The starting design was a 65-residue helical minibinder directed at the PTS IIA-like nitrogen-regulatory protein PtsN from Pseudomonadota. All structures and effects described here were predicted, and none rests on a binding measurement.

Target sequence: MQTQQAAIGGHPDLPRRRVATPAAIRLADACPPHNILLDVPVESAIQLFDLAARHIERGSGVPAERIRTELIRREQLGSTGLGQGVAIPHARIDGLGSAVALFVRALYPFAFNAPDRKPVREFIVLALPKADDRAHLELLADAARCFSDRPFRQASRDALTPDEIHQLMQRTY

Starting design: RSEIRELFKELLESLEKEVKKQKGSKAKEFRKELKEIQKEFEDSDDDNPYLFFRAIKLFFRLVNR

The two are predicted to dock like this:
Amino acid sequence: MQTQQAAIGGHPDLPRRRVATPAAIRLADACPPHNILLDVPVESAIQLFDLAARHIERGSGVPAERIRTELIRREQLGSTGLGQGVAIPHARIDGLGSAVALFVRALYPFAFNAPDRKPVREFIVLALPKADDRAHLELLADAARCFSDRPFRQASRDALTPDEIHQLMQRTY
Amino acid sequence: RSEIRELFKELLESLEKEVKKQKGSKAKEFRKELKEIQKEFEDSDDDNPYLFFRAIKLFFRLVNR
Repeated sequence: MQTQQAAIGGHPDLPRRRVATPAAIRLADACPPHNILLDVPVESAIQLFDLAARHIERGSGVPAERIRTELIRREQLGSTGLGQGVAIPHARIDGLGSAVALFVRALYPFAFNAPDRKPVREFIVLALPKADDRAHLELLADAARCFSDRPFRQASRDALTPDEIHQLMQRTY
Repeated sequence: RSEIRELFKELLESLEKEVKKQKGSKAKEFRKELKEIQKEFEDSDDDNPYLFFRAIKLFFRLVNR
């Protein structure tokens, strides 16, 4: 009976053996704290994608217009909203050398054509290299795992700093 | 290439388990959607990330009912 451990949420169990680093890329690896943008004043998908594209250009050198265009094009094929106020916009970007993830929390939720018809406030935006299909699926799955977890969504809404979000992404390992 | 297809199969297996837990008329809608994804998986290329995201969306709906 481990009532004390169940009552102290967020306390990680000490692993009995080190998990070997897999070849798979993880969300936290692609989303360092400087890619975590909290309470930003974006009010639409277009503003979100422009913000994300400019941020990714600074880190990768890939032109923001290319990134923005591919995010828009992918979103037009079908909404990347999940419901419950979260979405995972993503696109494959020609010229990108490695995957980049942003966590973006808008100041206020806005319409994003989510399947539950509710506005979206929190986004994991994935920019994916065309040359690495495995990283593509693994990052999508890891981002989805995070947003599918109700405790994660509760904690990310209340987080005050990028480091808190980054630590939440690491705990799901 | 076969590694990517195995990841997709794992997600589909997880979906099957979650759909079996569902009851009533909503369960019929989930089963139909899963069958459509499974059929497209069998008929299409191994590395279809658009289809993979459709499967993710279904999974999210099942575990967050």

The binder's third helix lay along a largely hydrophobic face of the target. Its Phe52 and Ile56 rested on the target helix bearing Leu140, while Phe53 and Phe60 reached toward target Leu82 and neighbouring residues. Binder Lys57 and Asn64 added hydrogen bonds. From the first helix, Glu3 paired with target Arg134, and Ile4 and Leu7 packed nearby.

The first step swapped aspartate 47 to phenylalanine, lysine 57 to glutamine and phenylalanine 60 to arginine. Predicted binding was greatly reduced, and the variant could not be placed reliably. Binder Asp47 had sat near the like-charged target Asp133, Lys57 had hydrogen-bonded to the backbone of target Ser79, and Phe60 had nestled among target Leu82, Val86 and Phe147. Putting a charge into that nonpolar site was a plausible cause, although the swaps were not tested separately.

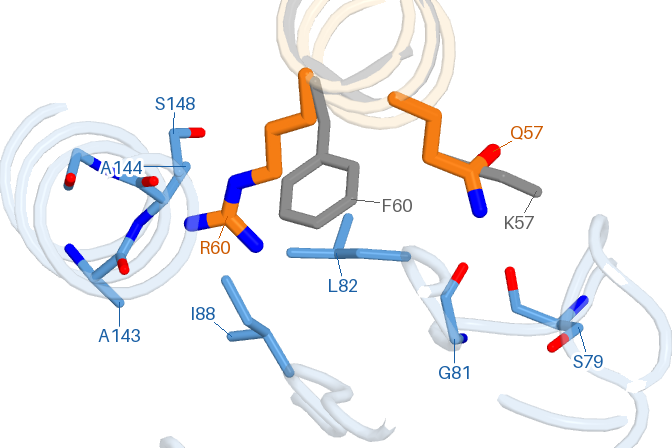
Phenylalanine 60 to arginine and lysine 57 to glutamine, laid onto the earlier pose near target Ser79, Leu82 and Ala144, with old side chains gray, new ones orange and target residues blue. These views use one predicted model apiece and draw its polar contacts as dashes; only those that persist from model to model count as bonds in the text.

The second step, again from the starting design, changed leucine 7 to proline and phenylalanine 53 to glutamate. It ranked lower. Glu53 formed a salt bridge with target Arg74 and a hydrogen bond to His90, but gave up the ring's packing on Thr80, Leu82, Ile88 and Leu140. Pro7 touched target Leu137 instead of Glu138, and binder Ile4 lost Leu137. The polar bonds probably did not repay the lost burial, and proline may also have strained the first helix.

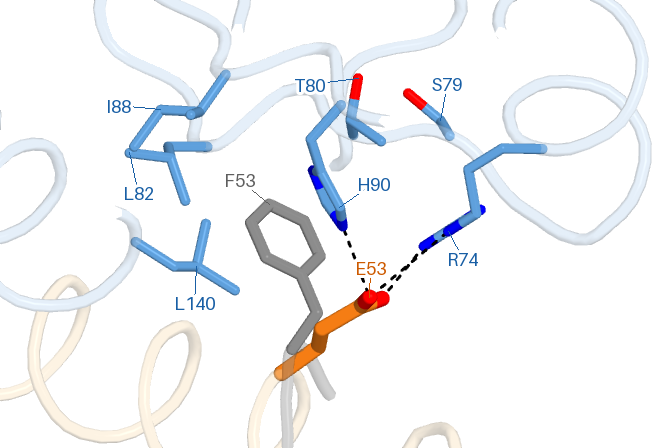
Phenylalanine 53 to glutamate, with target Arg74, Leu82, Ile88 and His90.

With tyrosine 50 to phenylalanine and isoleucine 56 to leucine, the binder was predicted to bind more tightly. Phe50 kept the tyrosine's contacts with target Arg74 and Leu77, suggesting that the hydroxyl was dispensable. Leu56 held target Leu140 and Ala144 and also reached Ala141; leucine branches farther from the backbone and may have fitted this flat, alanine-rich patch better. Elsewhere, binder Glu3 gained a salt bridge to target Arg17, and binder Phe52 lost target Leu140. Both swaps were carried forward into the best design so far.

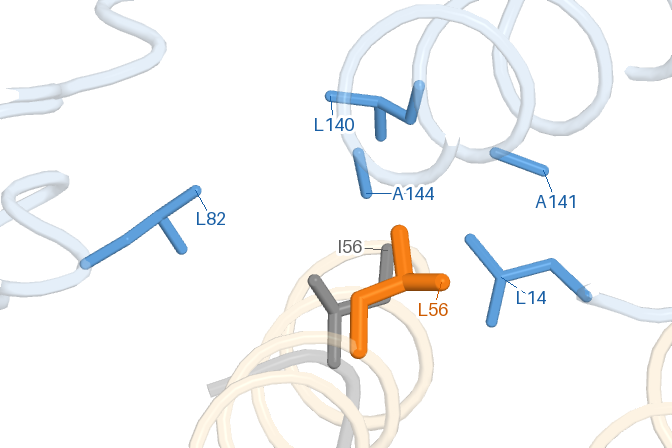
Isoleucine 56 to leucine, with target Leu140, Ala141 and Ala144.

Next came glutamate 10 to arginine, proline 49 to arginine and phenylalanine 52 to methionine, and predicted affinity decreased. Arg49 kept the proline's contact with target His136 and paired with Asp133, but also pressed against the positive Arg92. Met52 retained target Leu137 without Ala141, Arg10 left target Pro15, and binder Glu3 lost its bridge to target Arg17. Charge repulsion and thinner packing could each have contributed.

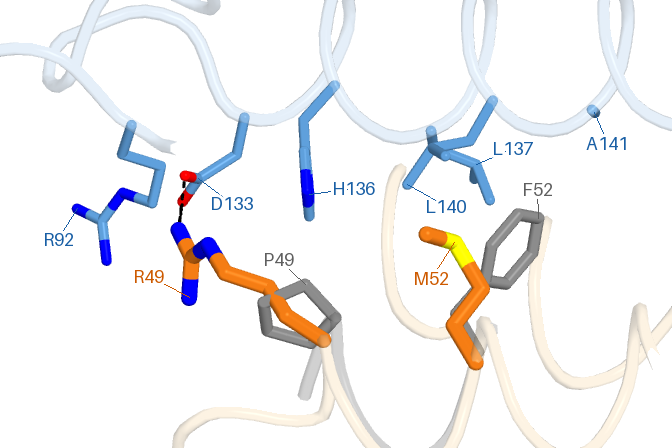
Proline 49 to arginine and phenylalanine 52 to methionine, with target Arg92, Asp133, Leu137 and Ala141.

Swapping glutamate 3 to threonine and serine 14 to isoleucine was expected to hurt. Glu3 had bridged to target Arg17 and Arg134, whereas the short, neutral threonine only brushed Arg134. Ile14 packed on target Leu14, where serine had merely grazed Asp13, but this apparently did not offset the lost charge pairing.

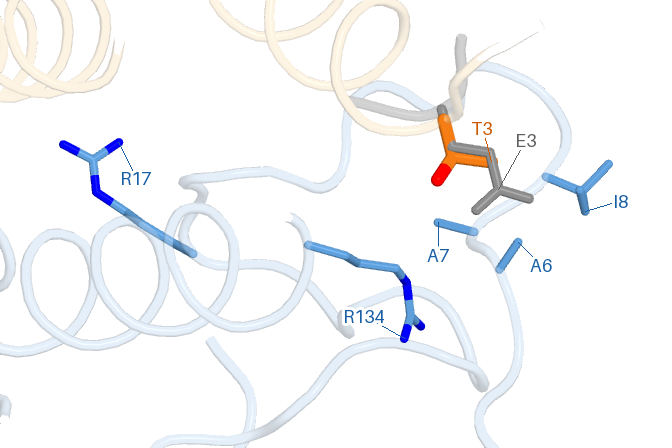
Glutamate 3 to threonine, with target Arg17 and Arg134.

The sixth step combined isoleucine 4 to asparagine, serine 14 to threonine and proline 49 to aspartate. Predicted binding was improved. Ile4 had simply packed on target Asp133, Arg134 and Leu137; Asn4 kept Leu137 while hydrogen-bonding to Arg17 and the Asp133 backbone, a good match for this polar rim. Asp49 traded contact with target His136 for a salt bridge to Arg92, the residue that Arg49 had approached with a like charge. Thr14 settled on target Pro12, and binder Leu7, Phe52 and Val63 gained packing. No swap could be credited alone, and all three joined the best design so far.

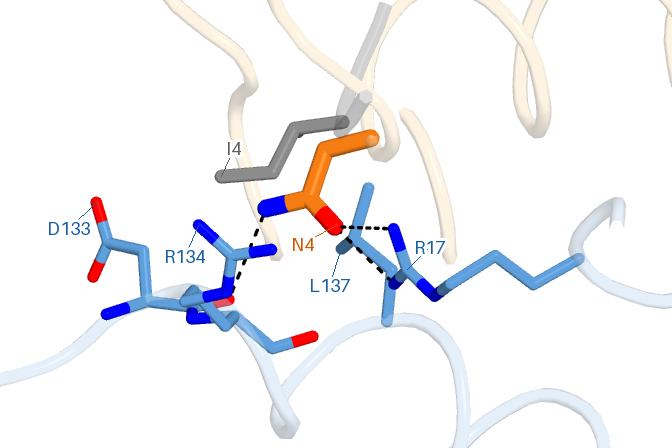
Isoleucine 4 to asparagine, with target Arg17, Asp133, Arg134 and Leu137.

After phenylalanine 59 to tyrosine and phenylalanine 60 to histidine, predicted binding was essentially unchanged. His60 lost packing on target Gln84, Val86 and Phe147 but hydrogen-bonded to Ser148 and to the backbone of Leu82 and Gly83. Tyr59 stayed on target Leu14 and Ser148, though it and binder Val63 both lost target Pro12. A polar ring at position 60 thus seemed able to exchange packing for hydrogen bonds. The swaps were not kept.

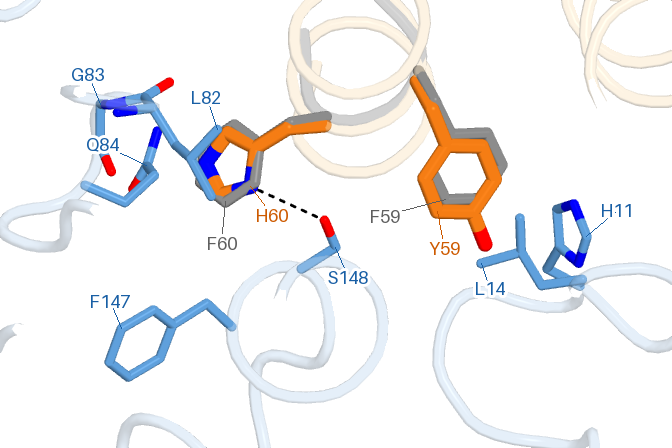
Phenylalanine 60 to histidine and phenylalanine 59 to tyrosine, with target Leu14, Leu82, Gly83 and Ser148.

A variant with glutamate 6 to isoleucine, phenylalanine 52 to leucine and lysine 57 to valine was predicted to bind more weakly. Position 6 had no lasting target contact in either form. Leu52 kept target Leu137 and Leu140 but fell short of Ala141. Valine could not reproduce the lysine's hydrogen bond to target Ser79 and only skimmed Gly81, Leu82 and Pro115. Binder Leu7 also lost target Pro15 and Arg16, so the cost may have been spread across the interface.

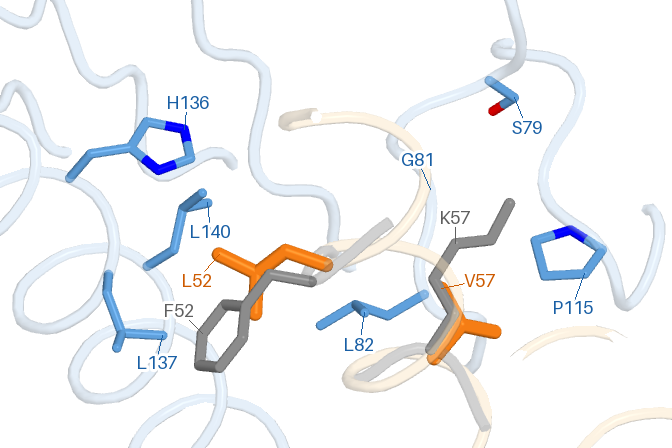
Phenylalanine 52 to leucine and lysine 57 to valine, with target Ser79, Leu82, Leu137 and Leu140.

The ninth step introduced phenylalanine 52 to tyrosine, phenylalanine 59 to tryptophan and valine 63 to histidine, and ranked about level with the best design so far. Trp59 hydrogen-bonded to the backbone of target Pro12 and extended its packing to Ala144. Tyr52, however, kept only target Leu137, losing Leu140 and Ala141, while His63 touched target His11 and Pro12 as valine had. Gains and losses may have cancelled, and none of the swaps was retained.

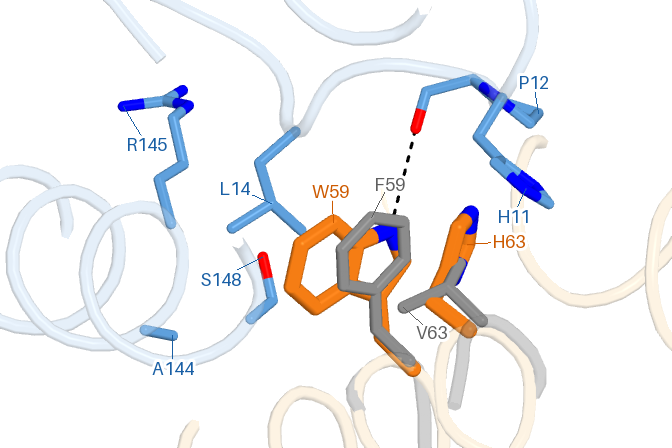
Phenylalanine 59 to tryptophan and valine 63 to histidine, with target His11, Pro12, Leu14 and Ala144.

Predicted affinity decreased with phenylalanine 50 to valine, phenylalanine 52 to tryptophan and asparagine 64 to aspartate. The smaller Val50 still met target Arg74 but no longer Leu77. Trp52 gained a hydrogen bond to the backbone of target Leu137 and lost Ala141. Asp64 formed a salt bridge with target Arg153, but lacked the amide with which asparagine had bonded to the Ser148 backbone. The new polar contacts seemingly did not make up for those given away.

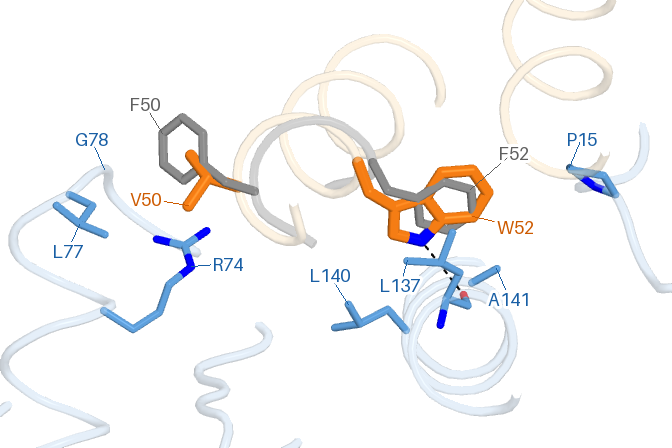
Phenylalanine 52 to tryptophan and phenylalanine 50 to valine, with target Arg74, Leu77, Leu137 and Ala141.

Pairing lysine 20 to alanine with phenylalanine 59 to tyrosine left predicted binding about the same. Position 20 stayed clear of the target, and Tyr59 again held target Leu14 and Ser148 without Pro12. Binder Glu3 lost its bridge to target Arg17 at no evident cost, so that bridge was probably not essential. The best design so far stood.

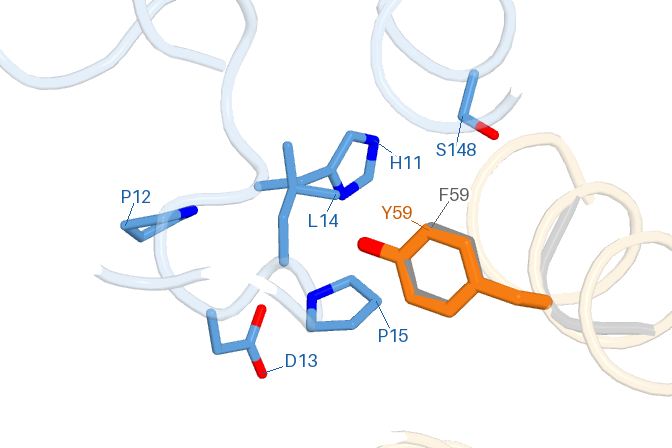
Phenylalanine 59 to tyrosine, with target Pro12, Leu14 and Ser148.

The twelfth step made leucine 11 to alanine, phenylalanine 53 to leucine and valine 63 to leucine. It ranked far lower, with no dependable binding pose. Leu11 had covered target Pro15, Val63 had met target His11 and Pro12, and Phe53 had filled the site lined by target Thr80, Leu82, Ile88 and His90. Hydrophobicity alone may not have sufficed at position 53, though the other swaps could have shared the blame.

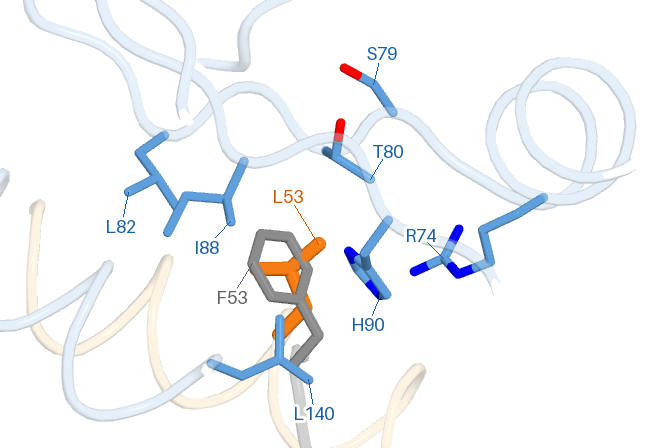
Phenylalanine 53 to leucine, with target Thr80, Leu82, Ile88 and His90.

With asparagine 4 to tyrosine, threonine 14 to histidine and phenylalanine 53 to asparagine, the binder was predicted to bind much more weakly. Its placement was too uncertain to assign new contacts. Bulky rings had replaced small side chains lying against target Arg17, Asp133 and Pro12, and a small amide probably left the Phe53 site underfilled.

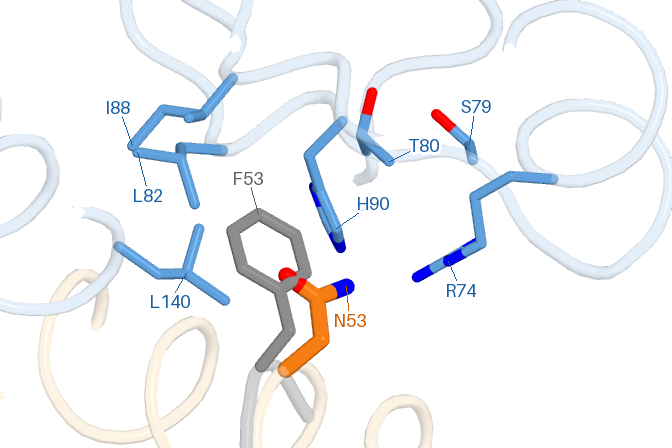
Phenylalanine 53 to asparagine, with target Thr80, Leu82, Ile88 and His90.

Aspartate 47 to proline and leucine 62 to isoleucine were together expected neither to help nor to hurt, and were not adopted. Asp47, in a binder loop, had only grazed target Arg92, and Pro47 made no persistent contact. Neither residue at position 62 engaged the target, which fitted the neutral outcome.

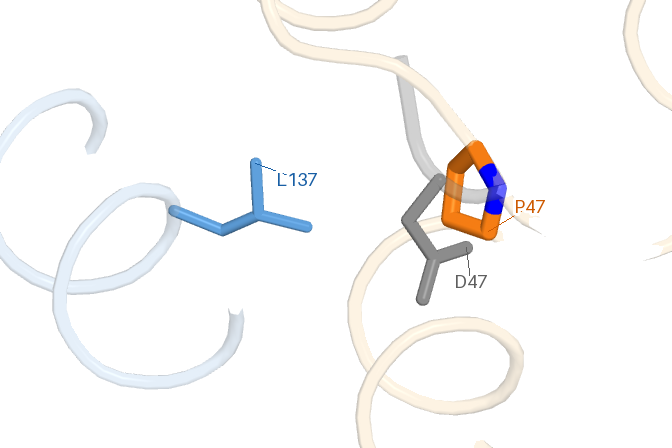
Aspartate 47 to proline, with target Leu137.

For lysine 57 to phenylalanine and phenylalanine 60 to valine, predicted affinity decreased sharply, and no trustworthy pose emerged. The swaps removed both the group that bonded to target Ser79 and the ring lying between target Leu82 and Phe147. Unlike histidine, valine offered neither a ring nor side-chain hydrogen bonds, which may explain the contrast, although position 57 changed too.

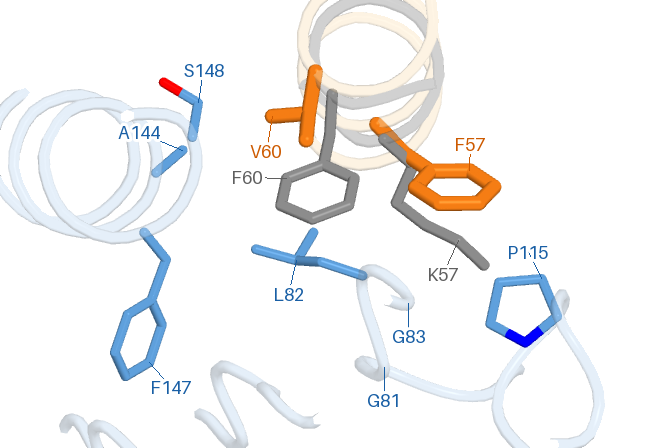
Phenylalanine 60 to valine and lysine 57 to phenylalanine, with target Leu82, Gly83, Phe147 and Ser148.

The sixteenth step changed leucine 7 to arginine, phenylalanine 53 to asparagine and lysine 57 to leucine. Predicted binding was severely reduced, and the complex could not be modelled with confidence. Leu7 had packed on target Pro15, Arg16 and Leu137, so arginine there risked repulsion. The loss of the Phe53 ring and of the Lys57 hydrogen bond probably added to the damage.

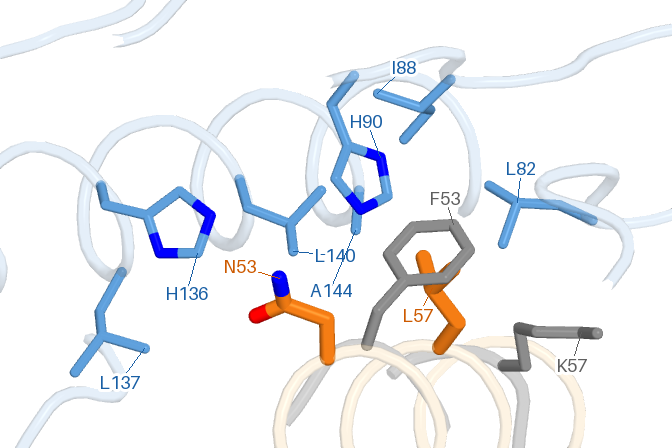
Phenylalanine 53 to asparagine and lysine 57 to leucine, with target Leu82, Ile88, His90 and Leu140.

The best design overall came from the sixth step and carried Asn4, Thr14, Asp49, Phe50 and Leu56. It ranked far higher than the starting design, and its interface was predicted with confidence.

Final design: RSENRELFKELLETLEKEVKKQKGSKAKEFRKELKEIQKEFEDSDDDNDFLFFRALKLFFRLVNR

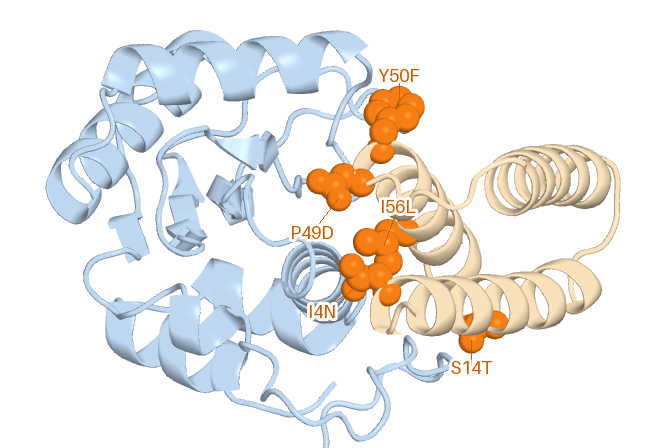
The whole final complex, with the target pale blue, the binder pale orange and side chains that differ from the start as orange spheres.

The predictions favored a hydrophobic third helix edged with matched polar groups, with the caveat that swaps were always tested in combination. They favored phenylalanine at binder position 53, against target Leu82, Ile88 and His90, and a ring at 60, phenylalanine or histidine, beside target Leu82 and Ser148. Phe50 suited target Leu77, while Phe52 and Leu56 covered the target helix from Leu137 to Ala144. Position 59 accepted each aromatic residue tried.

Around this core, the predictions favored acidic residues facing target arginines, with Glu3 at Arg134 and Asp49 at Arg92. They also favored Asn4, Lys57 and Asn64 for hydrogen bonds to the target backbone, and Leu7 against target Pro15 and Leu137. They argued against replacing Phe53 or Lys57, putting valine or arginine at 60, and placing positive charges beside target arginines.